Researcher: How does a nanobody grip strands where greasy and aromatic side chains lie among charged ones? The target is a DUF6265 domain-containing protein from Fluviicola.

Target sequence: MKRNILFSLFIISIAVSSCNSEEPRLQKEIEEKISLEKADWLLGSWEDASEEGRLSETWVKSSNNSYKAETYLVYGTDTVFREYSRINKAGKTLHCIITIPDQNNAKPVVFKLSKQEDDLLVFENQQHDFPQVITYTHKGDSVIAEISGMQKGEFAKDRFAMVKVK

Starting nanobody: QVQLQESGGGLVQAGGSLRLSCAASGYSISDYIMGWYRQAPGKEREFVAAINFNGSTNYADSVKGRFTISRDNAKNTVYLQMNSLKPEDTAVYYCAAYDFRNGFKKYWGQGTQVTVSS

Computed backbone of the complex, before any changes:
């Protein structure tokens, strides 16, 4: 069955690129609001689970300038997917850096912060095949992780609603 | 519907090699995680290997260095190259597809028998 996601989710993303004579002031205000510490809600261990499998992601503070995570997909006792992530201060902004373990010569994939609010982080890399967008949303005792973008000419989005486990 | 068809099983002497294939239909392997399990008589089904959508792999300790999982996206097929086979590798080998986008469901093939004689 084909996913019909091309039409409903793509429309809203184009309204943000409007620029005018106030852009330098807006850029300065965005830079002053960016803070790794405002994303402290991400720290902890998170799971999205069913009877058969679970996705887990654990964020810890590695320094004042960096949070790091390990992400696992596990079925029973079997780990079938592993990924390392970092959110680093990068000048006046944040980068999310994804690394796949056990790959020789694997190049890290860097996603740059495009939006931060009190309960929201959005990271983008438009040159990546999929995803081009990584989103973390904080909702009470949950974090919603989303990956999205164009995949083989069609819009795709995967959503994981994770609950805190410790 | 996701359908998985294994092939390539058979009888082989210890120290020999076999290559298993798993053809998938109704499911694009390039975007998902695929794996192999095995079940010996009287034992529970156990994990052997997985290959994820970005090409990285995971192996059970008992087969690491001897078995290689790979894929051919154009043929929508996953392979298990089994080298240096031992009698304890005798089992029915099952292909698995991990549908992490739909409730973390796992789909199974029908299995193919591998018998390693001493």
């Amino acid at each position: 069955m084909k996913r019909n996601i091309l039409f409903s989710l793509f429309i809203i993303s184009i309204a943000v690129s409007s620029c005018n004579s106030e852009e330098p002031r807006l850029q300065k205000e965005i830079e002053e609001k960016i803070s790794l510490e405002k994303a402290d809600w991400l720290l902890g261990s998170w799971e999205d689970a069913s009877e058969e499998g679970r996705l887990s992601e654990t964020w810890v503070k590695s320094s004042n300038n960096s949070y790091k995570a390990e992400t696992y997909l596990v079925y029973g006792t079997d780990t079938v997917f592993r990924e390392y992530s970092r959110i680093n201060k990068a000048g006046k902004t944040l980068h999310c850096i994804i690394t796949i373990p056990d790959q020789n010569n694997a190049k890290p994939v860097v996603f740059k912060l495009s939006k931060q609010e009190d309960d929201l982080l959005v990271f983008e890399n438009q040159q990546h095949d999929f995803p081009q967008v990584i989103t973390y949303t904080h909702k009470g005792d949950s974090v919603i992780a989303e990956i999205s973008g164009m995949q083989k000419g069609e819009f795709a989005k995967d959503r994981f609603a994770m609950v805190k486990v410790k | 519907q996701v359908q998985l068809q294994e092939s390539g099983g058979g009888l082989v002497q210890a120290g020999g090699s076999l290559r298993l294939s798993c053809a998938a239909s109704g499911y694009s392997i390039s975007d998902y995680i695929m794996g192999w399990y095995r079940q010996a008589p009287g034992k529970e089904r156990e994990f052997v290997a997985a290959i994820n959508f970005n090409g990285s792999t995971n192996y059970a300790d008992s087969v690491k260095g001897r078995f290689t999982i790979s894929r051919d996206n154009a043929k929508n097929t996953v392979y298990l190259q089994m080298n240096s086979l031992k009698p304890e590798d005798t089992a029915v080998y099952y292909c698995a597809a991990y549908d992490f986008r739909n409730g973390f469901k796992k789909y199974w093939g029908q299995g193919t028998q591998v018998t390693v004689s001493s």

Modeller: It must cover the nonpolar patches without stranding charges. Every structure and effect here is predicted, and none is measured. Numbering runs sequentially along each chain rather than by an antibody scheme. Mutations are always the binder's.

Researcher: N54 in CDR2 rests on target I100, and Y98 in CDR3 on target Y75 and V80. Do N54→H and Y98→R hurt or help?

Modeller: They hurt predicted binding badly, leaving no reliable pose. Arginine may suit that nonpolar patch poorly, but either mutation could be responsible.

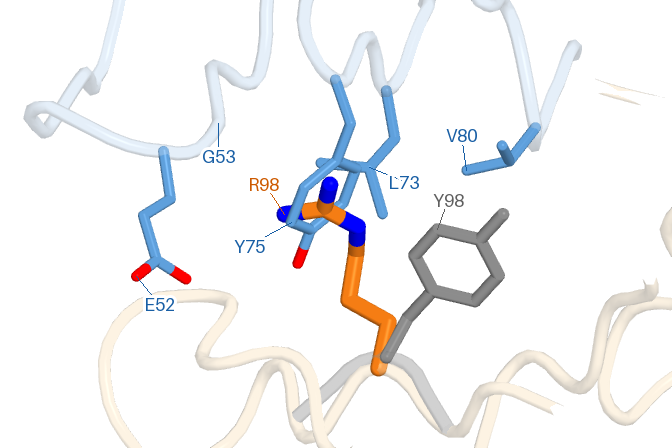
Y98→R overlaid on the earlier pose near target Y75 and V80, with the old side chain gray, the new orange and target residues blue. Throughout, dashed lines are the polar contacts of just the one model drawn; the text goes by what most predictions agree on, which may be fewer bonds.

Researcher: I33 in CDR1 contacts target V80 and F81; D99 in CDR3 grazes target Y75. How do I33→T and D99→M alter the interaction?

Modeller: The predicted interaction is greatly diminished, with no dependable placement. Threonine may offer too little nonpolar surface.

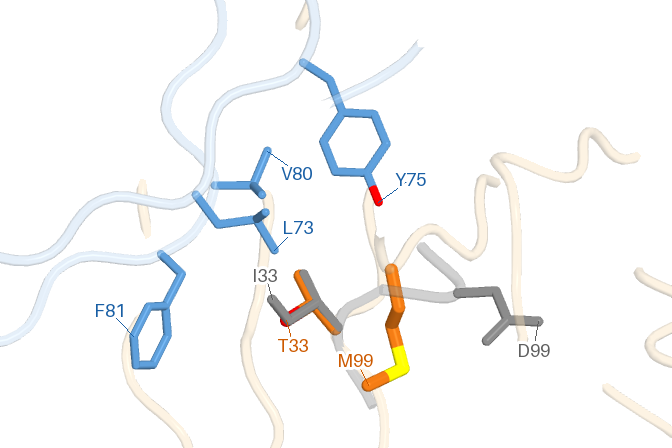
I33→T and D99→M overlaid on the earlier pose near target Y75, V80 and F81.

Researcher: S56 in CDR2 brushes target I100, P101 and Q103. K106 in CDR3 lies against target Y75 and makes a backbone hydrogen bond with target E52. Verdict on S56→G with K106→R?

Modeller: Beneficial in the prediction, so this becomes the running best. R106 keeps lysine's contacts, G56 only skims I100, and framework Y37 loses target D78. The contacts don't explain the gain.

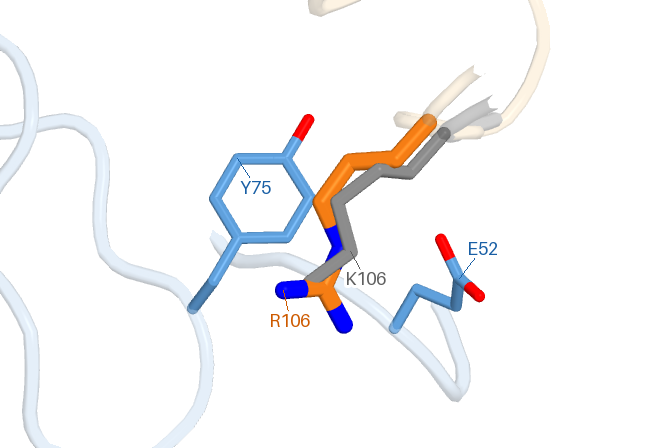
K106→R beside target E52 and Y75.

Researcher: I33 now leans on target F81, while N58 in CDR2 hydrogen-bonds to target R82 and the V80 backbone. Is the candidate with I33→W and N58→E a better binder than the running best?

Modeller: Yes, it is predicted to be, and both carry forward. W33 spans target L73 and F81. E58 packs against V80 and forms a salt bridge with R82, though target D102 is nearby with the same charge. Broader packing and charge pairing could each contribute.

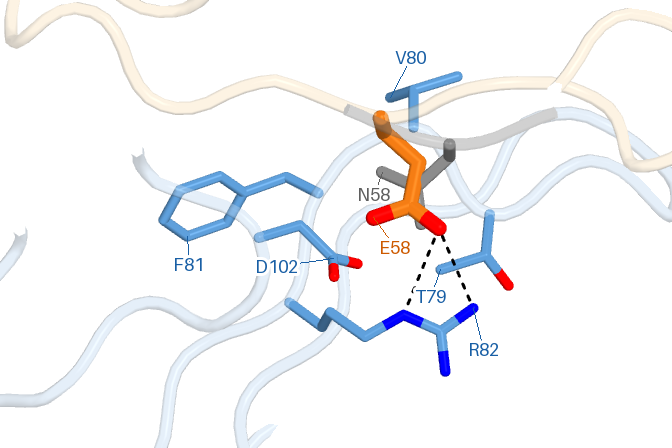
N58→E near target V80, R82 and D102.

Researcher: In CDR2, G55 skims target Q103, and G56 skims target I100 and Q103. How do G55→P and G56→Q rate for affinity?

Modeller: Strongly negative, most likely, as no convincing pose is predicted. The loop may need backbone angles that glycine reaches easily and proline cannot.

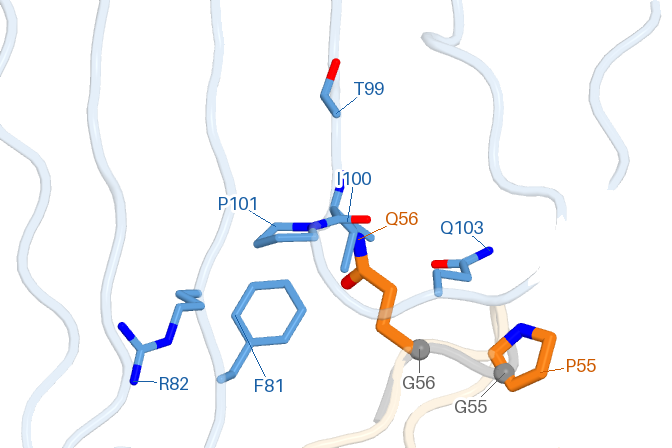
G55→P and G56→Q overlaid on the earlier pose near target I100 and Q103.

Researcher: Also in CDR2, A50 just reaches target V80, and T57 target P101 and D102. Do A50→L and T57→L hurt or help?

Modeller: They hurt considerably in the model. L50 packs against V80 and L57 makes only glancing contacts. Binder K64 pairs with D102, but Y98 loses V80, perhaps crowded out by L50.

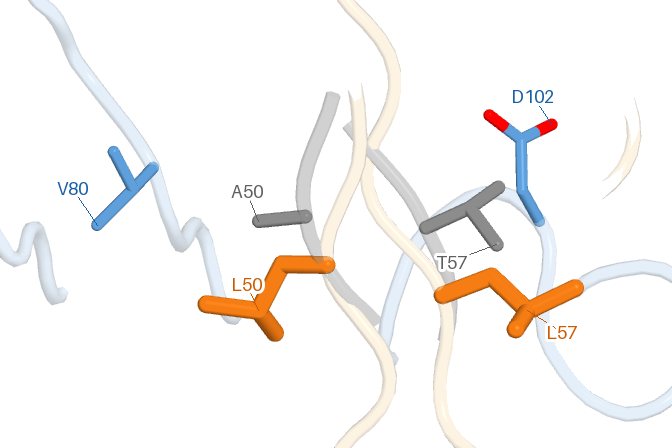
A50→L and T57→L near target V80 and D102.

Researcher: F104 in CDR3 nestles among target D48, G53, L55, L73, Y75 and F160, its backbone hydrogen-bonding to Y75. K105 grazes target E52. What do F104→N and K105→F do?

Modeller: They sharply diminish the predicted interaction, and the pose becomes uncertain. Small, polar asparagine probably cannot replace the ring in that pocket.

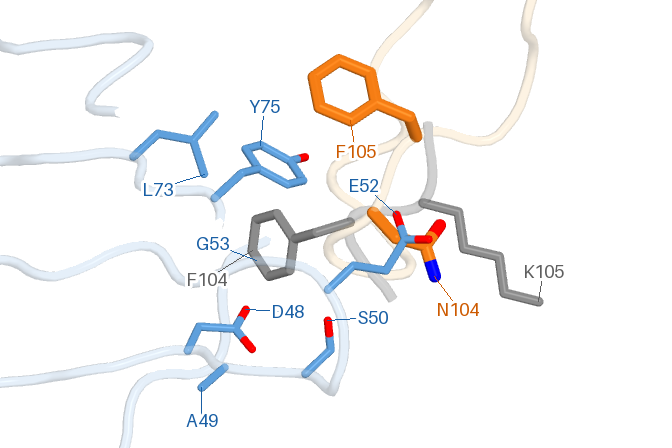
F104→N and K105→F overlaid on the earlier pose near target D48, E52, L73 and Y75.

Researcher: N52 in CDR2 rests on target F81, and Y98 on target Y75 and V80. Verdict on N52→D with Y98→E?

Modeller: Highly detrimental by prediction, with no trustworthy pose. Both put negative charge against nonpolar surface, where shedding water is probably costly.

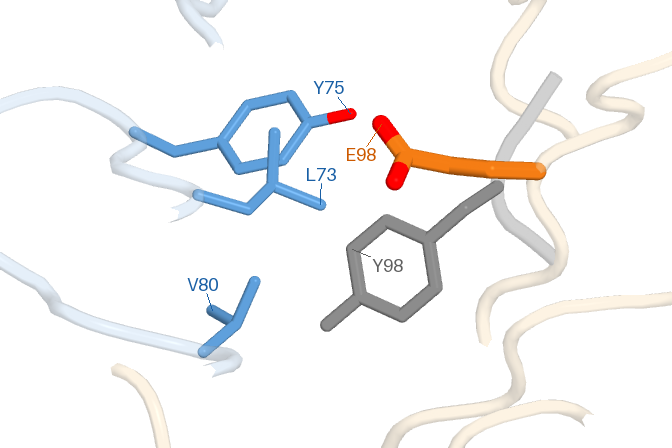
Y98→E overlaid on the earlier pose near target L73, Y75 and V80.

Researcher: E58 pairs with target R82, and F104 occupies its pocket. Do E58→D and F104→L give a better binder?

Modeller: No, a far poorer one is predicted, without a settled pose. Aspartate may fall short of R82, and leucine may underfill the pocket.

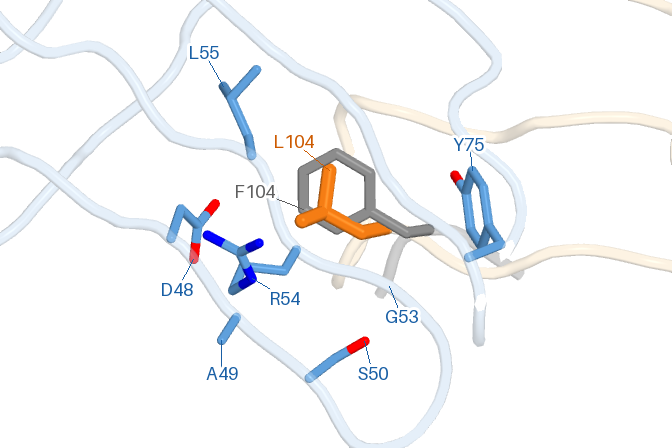
F104→L near target G53, L55 and Y75.

Researcher: S30 in CDR1 makes a backbone hydrogen bond with target Q151, and F53 in CDR2 sits against target F130. How do S30→T and F53→Y rate?

Modeller: Very negative for predicted affinity, with no credible placement. Both are conservative, and the contacts don't reveal why they cost so much.

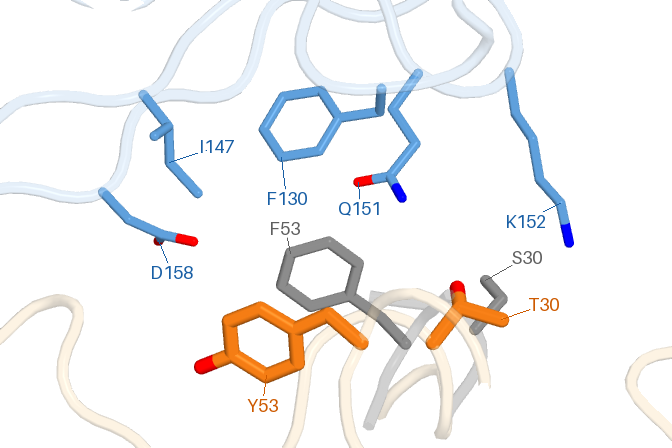
S30→T and F53→Y overlaid on the earlier pose near target F130 and Q151.

Researcher: N54 now brushes target Q103, H128 and F130, while Y98 still covers target Y75 and V80. Do N54→V and Y98→W hurt or help?

Modeller: They hurt heavily in the prediction. Yet V54 packs against target I100, and W98 keeps tyrosine's partners while adding a hydrogen bond to Y75. These contacts leave the loss unexplained.

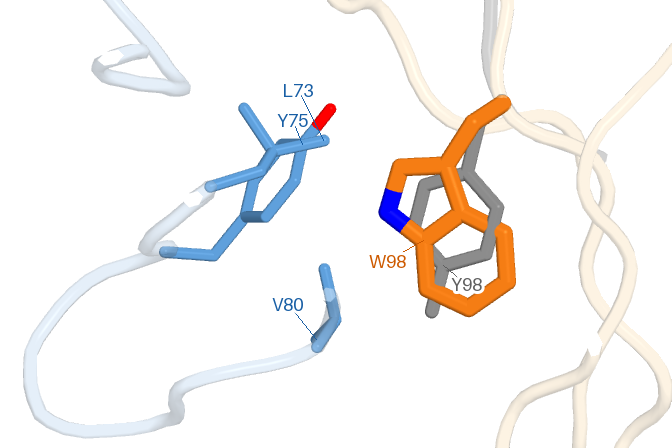
Y98→W near target L73, Y75 and V80.

Researcher: With G55 skimming target Q103 and F104 in its pocket, how does pairing G55→N with F104→L alter the interaction?

Modeller: The predicted interaction is diminished. N55 finds no lasting partner. L104 holds target G53, L73 and Y75 and gains R54, but loses D48, L55 and F160, suggesting an underfilled pocket. A pose survives here, so E58→D may have contributed to the larger loss earlier.

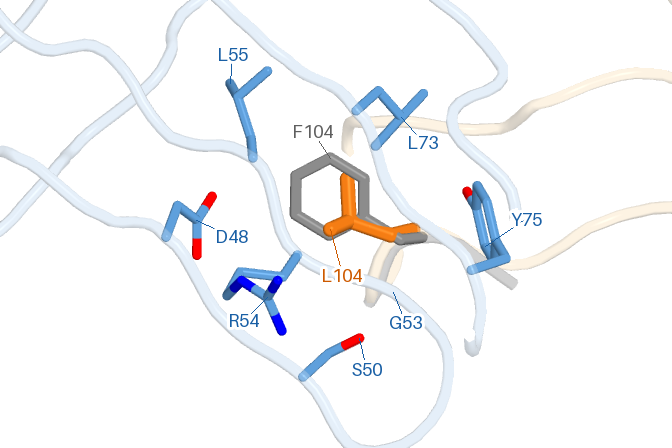
F104→L among target G53, R54, L73 and Y75.

Researcher: F100 in CDR3 contacts target L73 and F160, both also touched by F104. Verdict on F100→L with F104→Y?

Modeller: Beneficial, as modelled, making this the running best. L100 keeps only F160. Y104 retains the ring's contacts and adds a hydrogen bond to target D48. A hydroxyl meeting that acid plausibly explains the gain, though the mutations aren't separated.

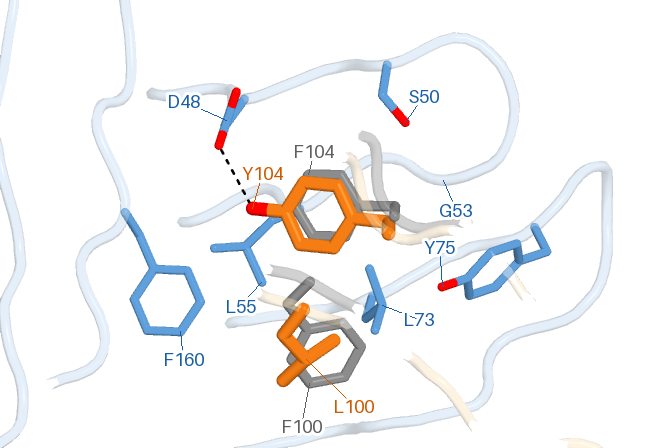
F100→L and F104→Y near target D48, L73 and F160.

Researcher: T57 grazes target P101 and D102. R106 lies against target Y75 and holds target E52 by a salt bridge and a backbone hydrogen bond. Do T57→K and R106→Y make a better binder?

Modeller: No, a much poorer one is expected, and no clear pose emerges. Losing the charge opposite E52 is a plausible cause.

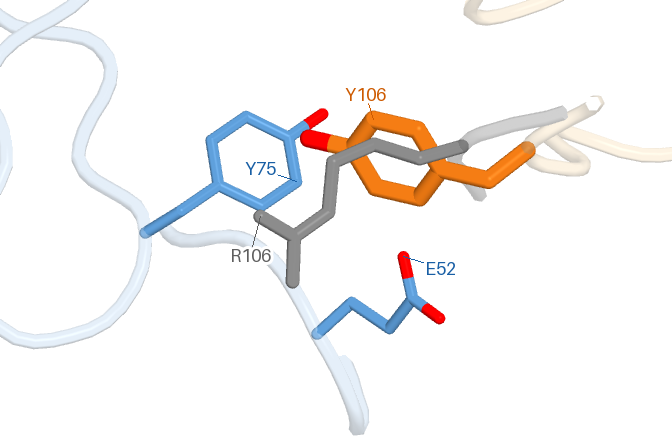
R106→Y overlaid on the earlier pose near target E52 and Y75.

Researcher: D31 in CDR1 just reaches target Q151, and G56 makes a backbone hydrogen bond with target Q103. How do D31→L and G56→A rate?

Modeller: Null for predicted affinity, most likely, so neither is kept. L31 packs against Q151, A56 against target I100, and G55 takes over the bond to Q103. The loop seems to accommodate a methyl group here.

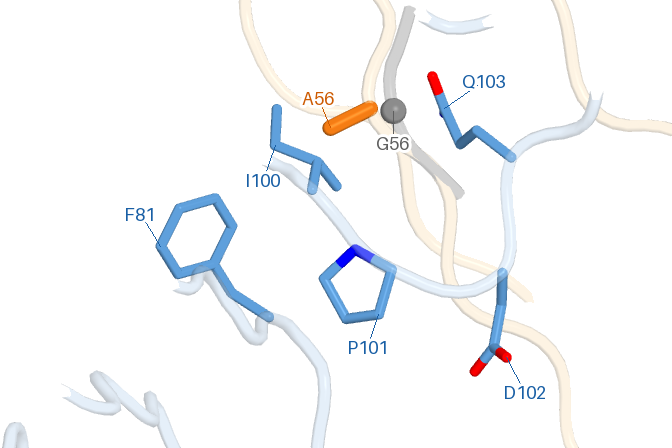
G56→A near target I100 and Q103.

Researcher: N52 now hydrogen-bonds to target Q103, and R106 pairs with target E52. Do N52→T and R106→S hurt or help?

Modeller: They hurt predicted binding severely, leaving the placement unresolved. Threonine may not reach Q103, and again the positive charge facing E52 is gone.

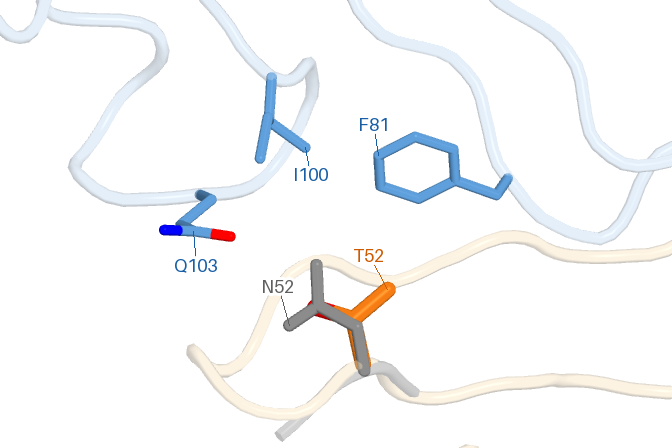
N52→T overlaid on the earlier pose near target F81 and Q103.

Researcher: G55 brushes target D102 and Q103, while Y104 fills the pocket and bonds to target D48. What do G55→S and Y104→S do?

Modeller: They greatly diminish the predicted interaction. S55 has no stable partner, and S104 keeps only target G53 and Y75. The pose shifts, and although E58 and L100 gain contacts, CDR2 loses hydrogen bonds to target F130 and Q103. Serine's hydroxyl apparently cannot substitute for a ring.

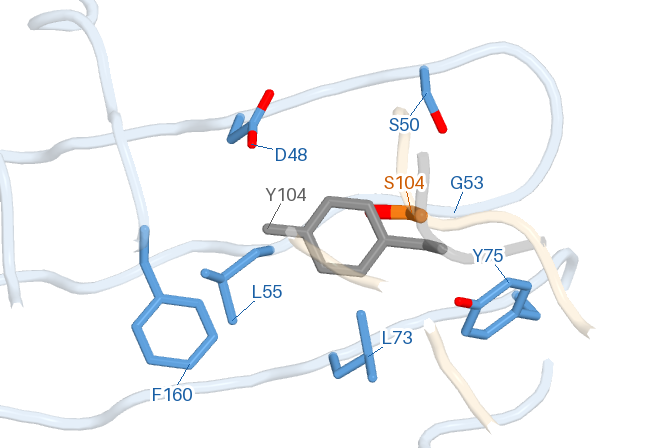
Y104→S near target D48, G53, Y75 and F160.

Researcher: Which design comes out best, and what does this target want?

Modeller: The one carrying I33→W, S56→G, N58→E, F100→L, F104→Y and K106→R. It is predicted to bind far better than the start, with moderate confidence in its interface.

Final sequence: QVQLQESGGGLVQAGGSLRLSCAASGYSISDYWMGWYRQAPGKEREFVAAINFNGGTEYADSVKGRFTISRDNAKNTVYLQMNSLKPEDTAVYYCAAYDLRNGYKRYWGQGTQVTVSS

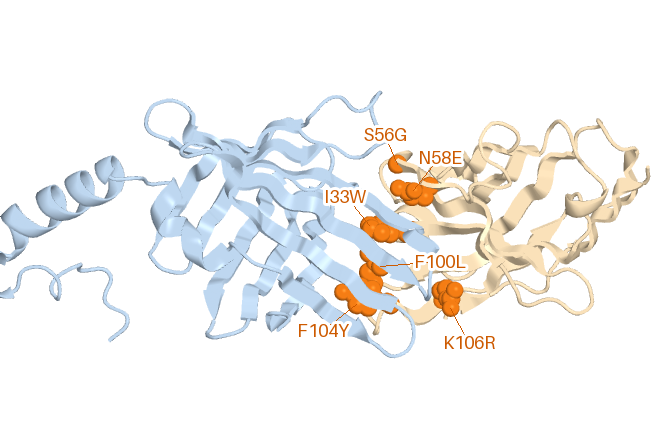
The final complex, with the target pale blue, the binder pale orange and side chains that differ from the start as orange spheres.

Modeller: The predictions favor an aromatic ring at binder position 104, ideally tyrosine, filling the pocket around target L55, L73, Y75 and F160 and bonding to D48. Nonpolar cover continues with binder W33 on target L73 and F81, Y98 on target Y75 and V80, L100 on target F160, and F53 on target F130 and I147. Among polar contacts, they favor binder E58 opposite target R82, R106 opposite target E52, and N52 bonding to target Q103, with glycine at binder position 55 and a small residue at 56.

They disfavor shrinking binder position 104, replacing Y98, removing the positive charge at 106, and adding bulk at 50 and 57 together. Since every mutation came with a partner, each single-position preference remains an inference.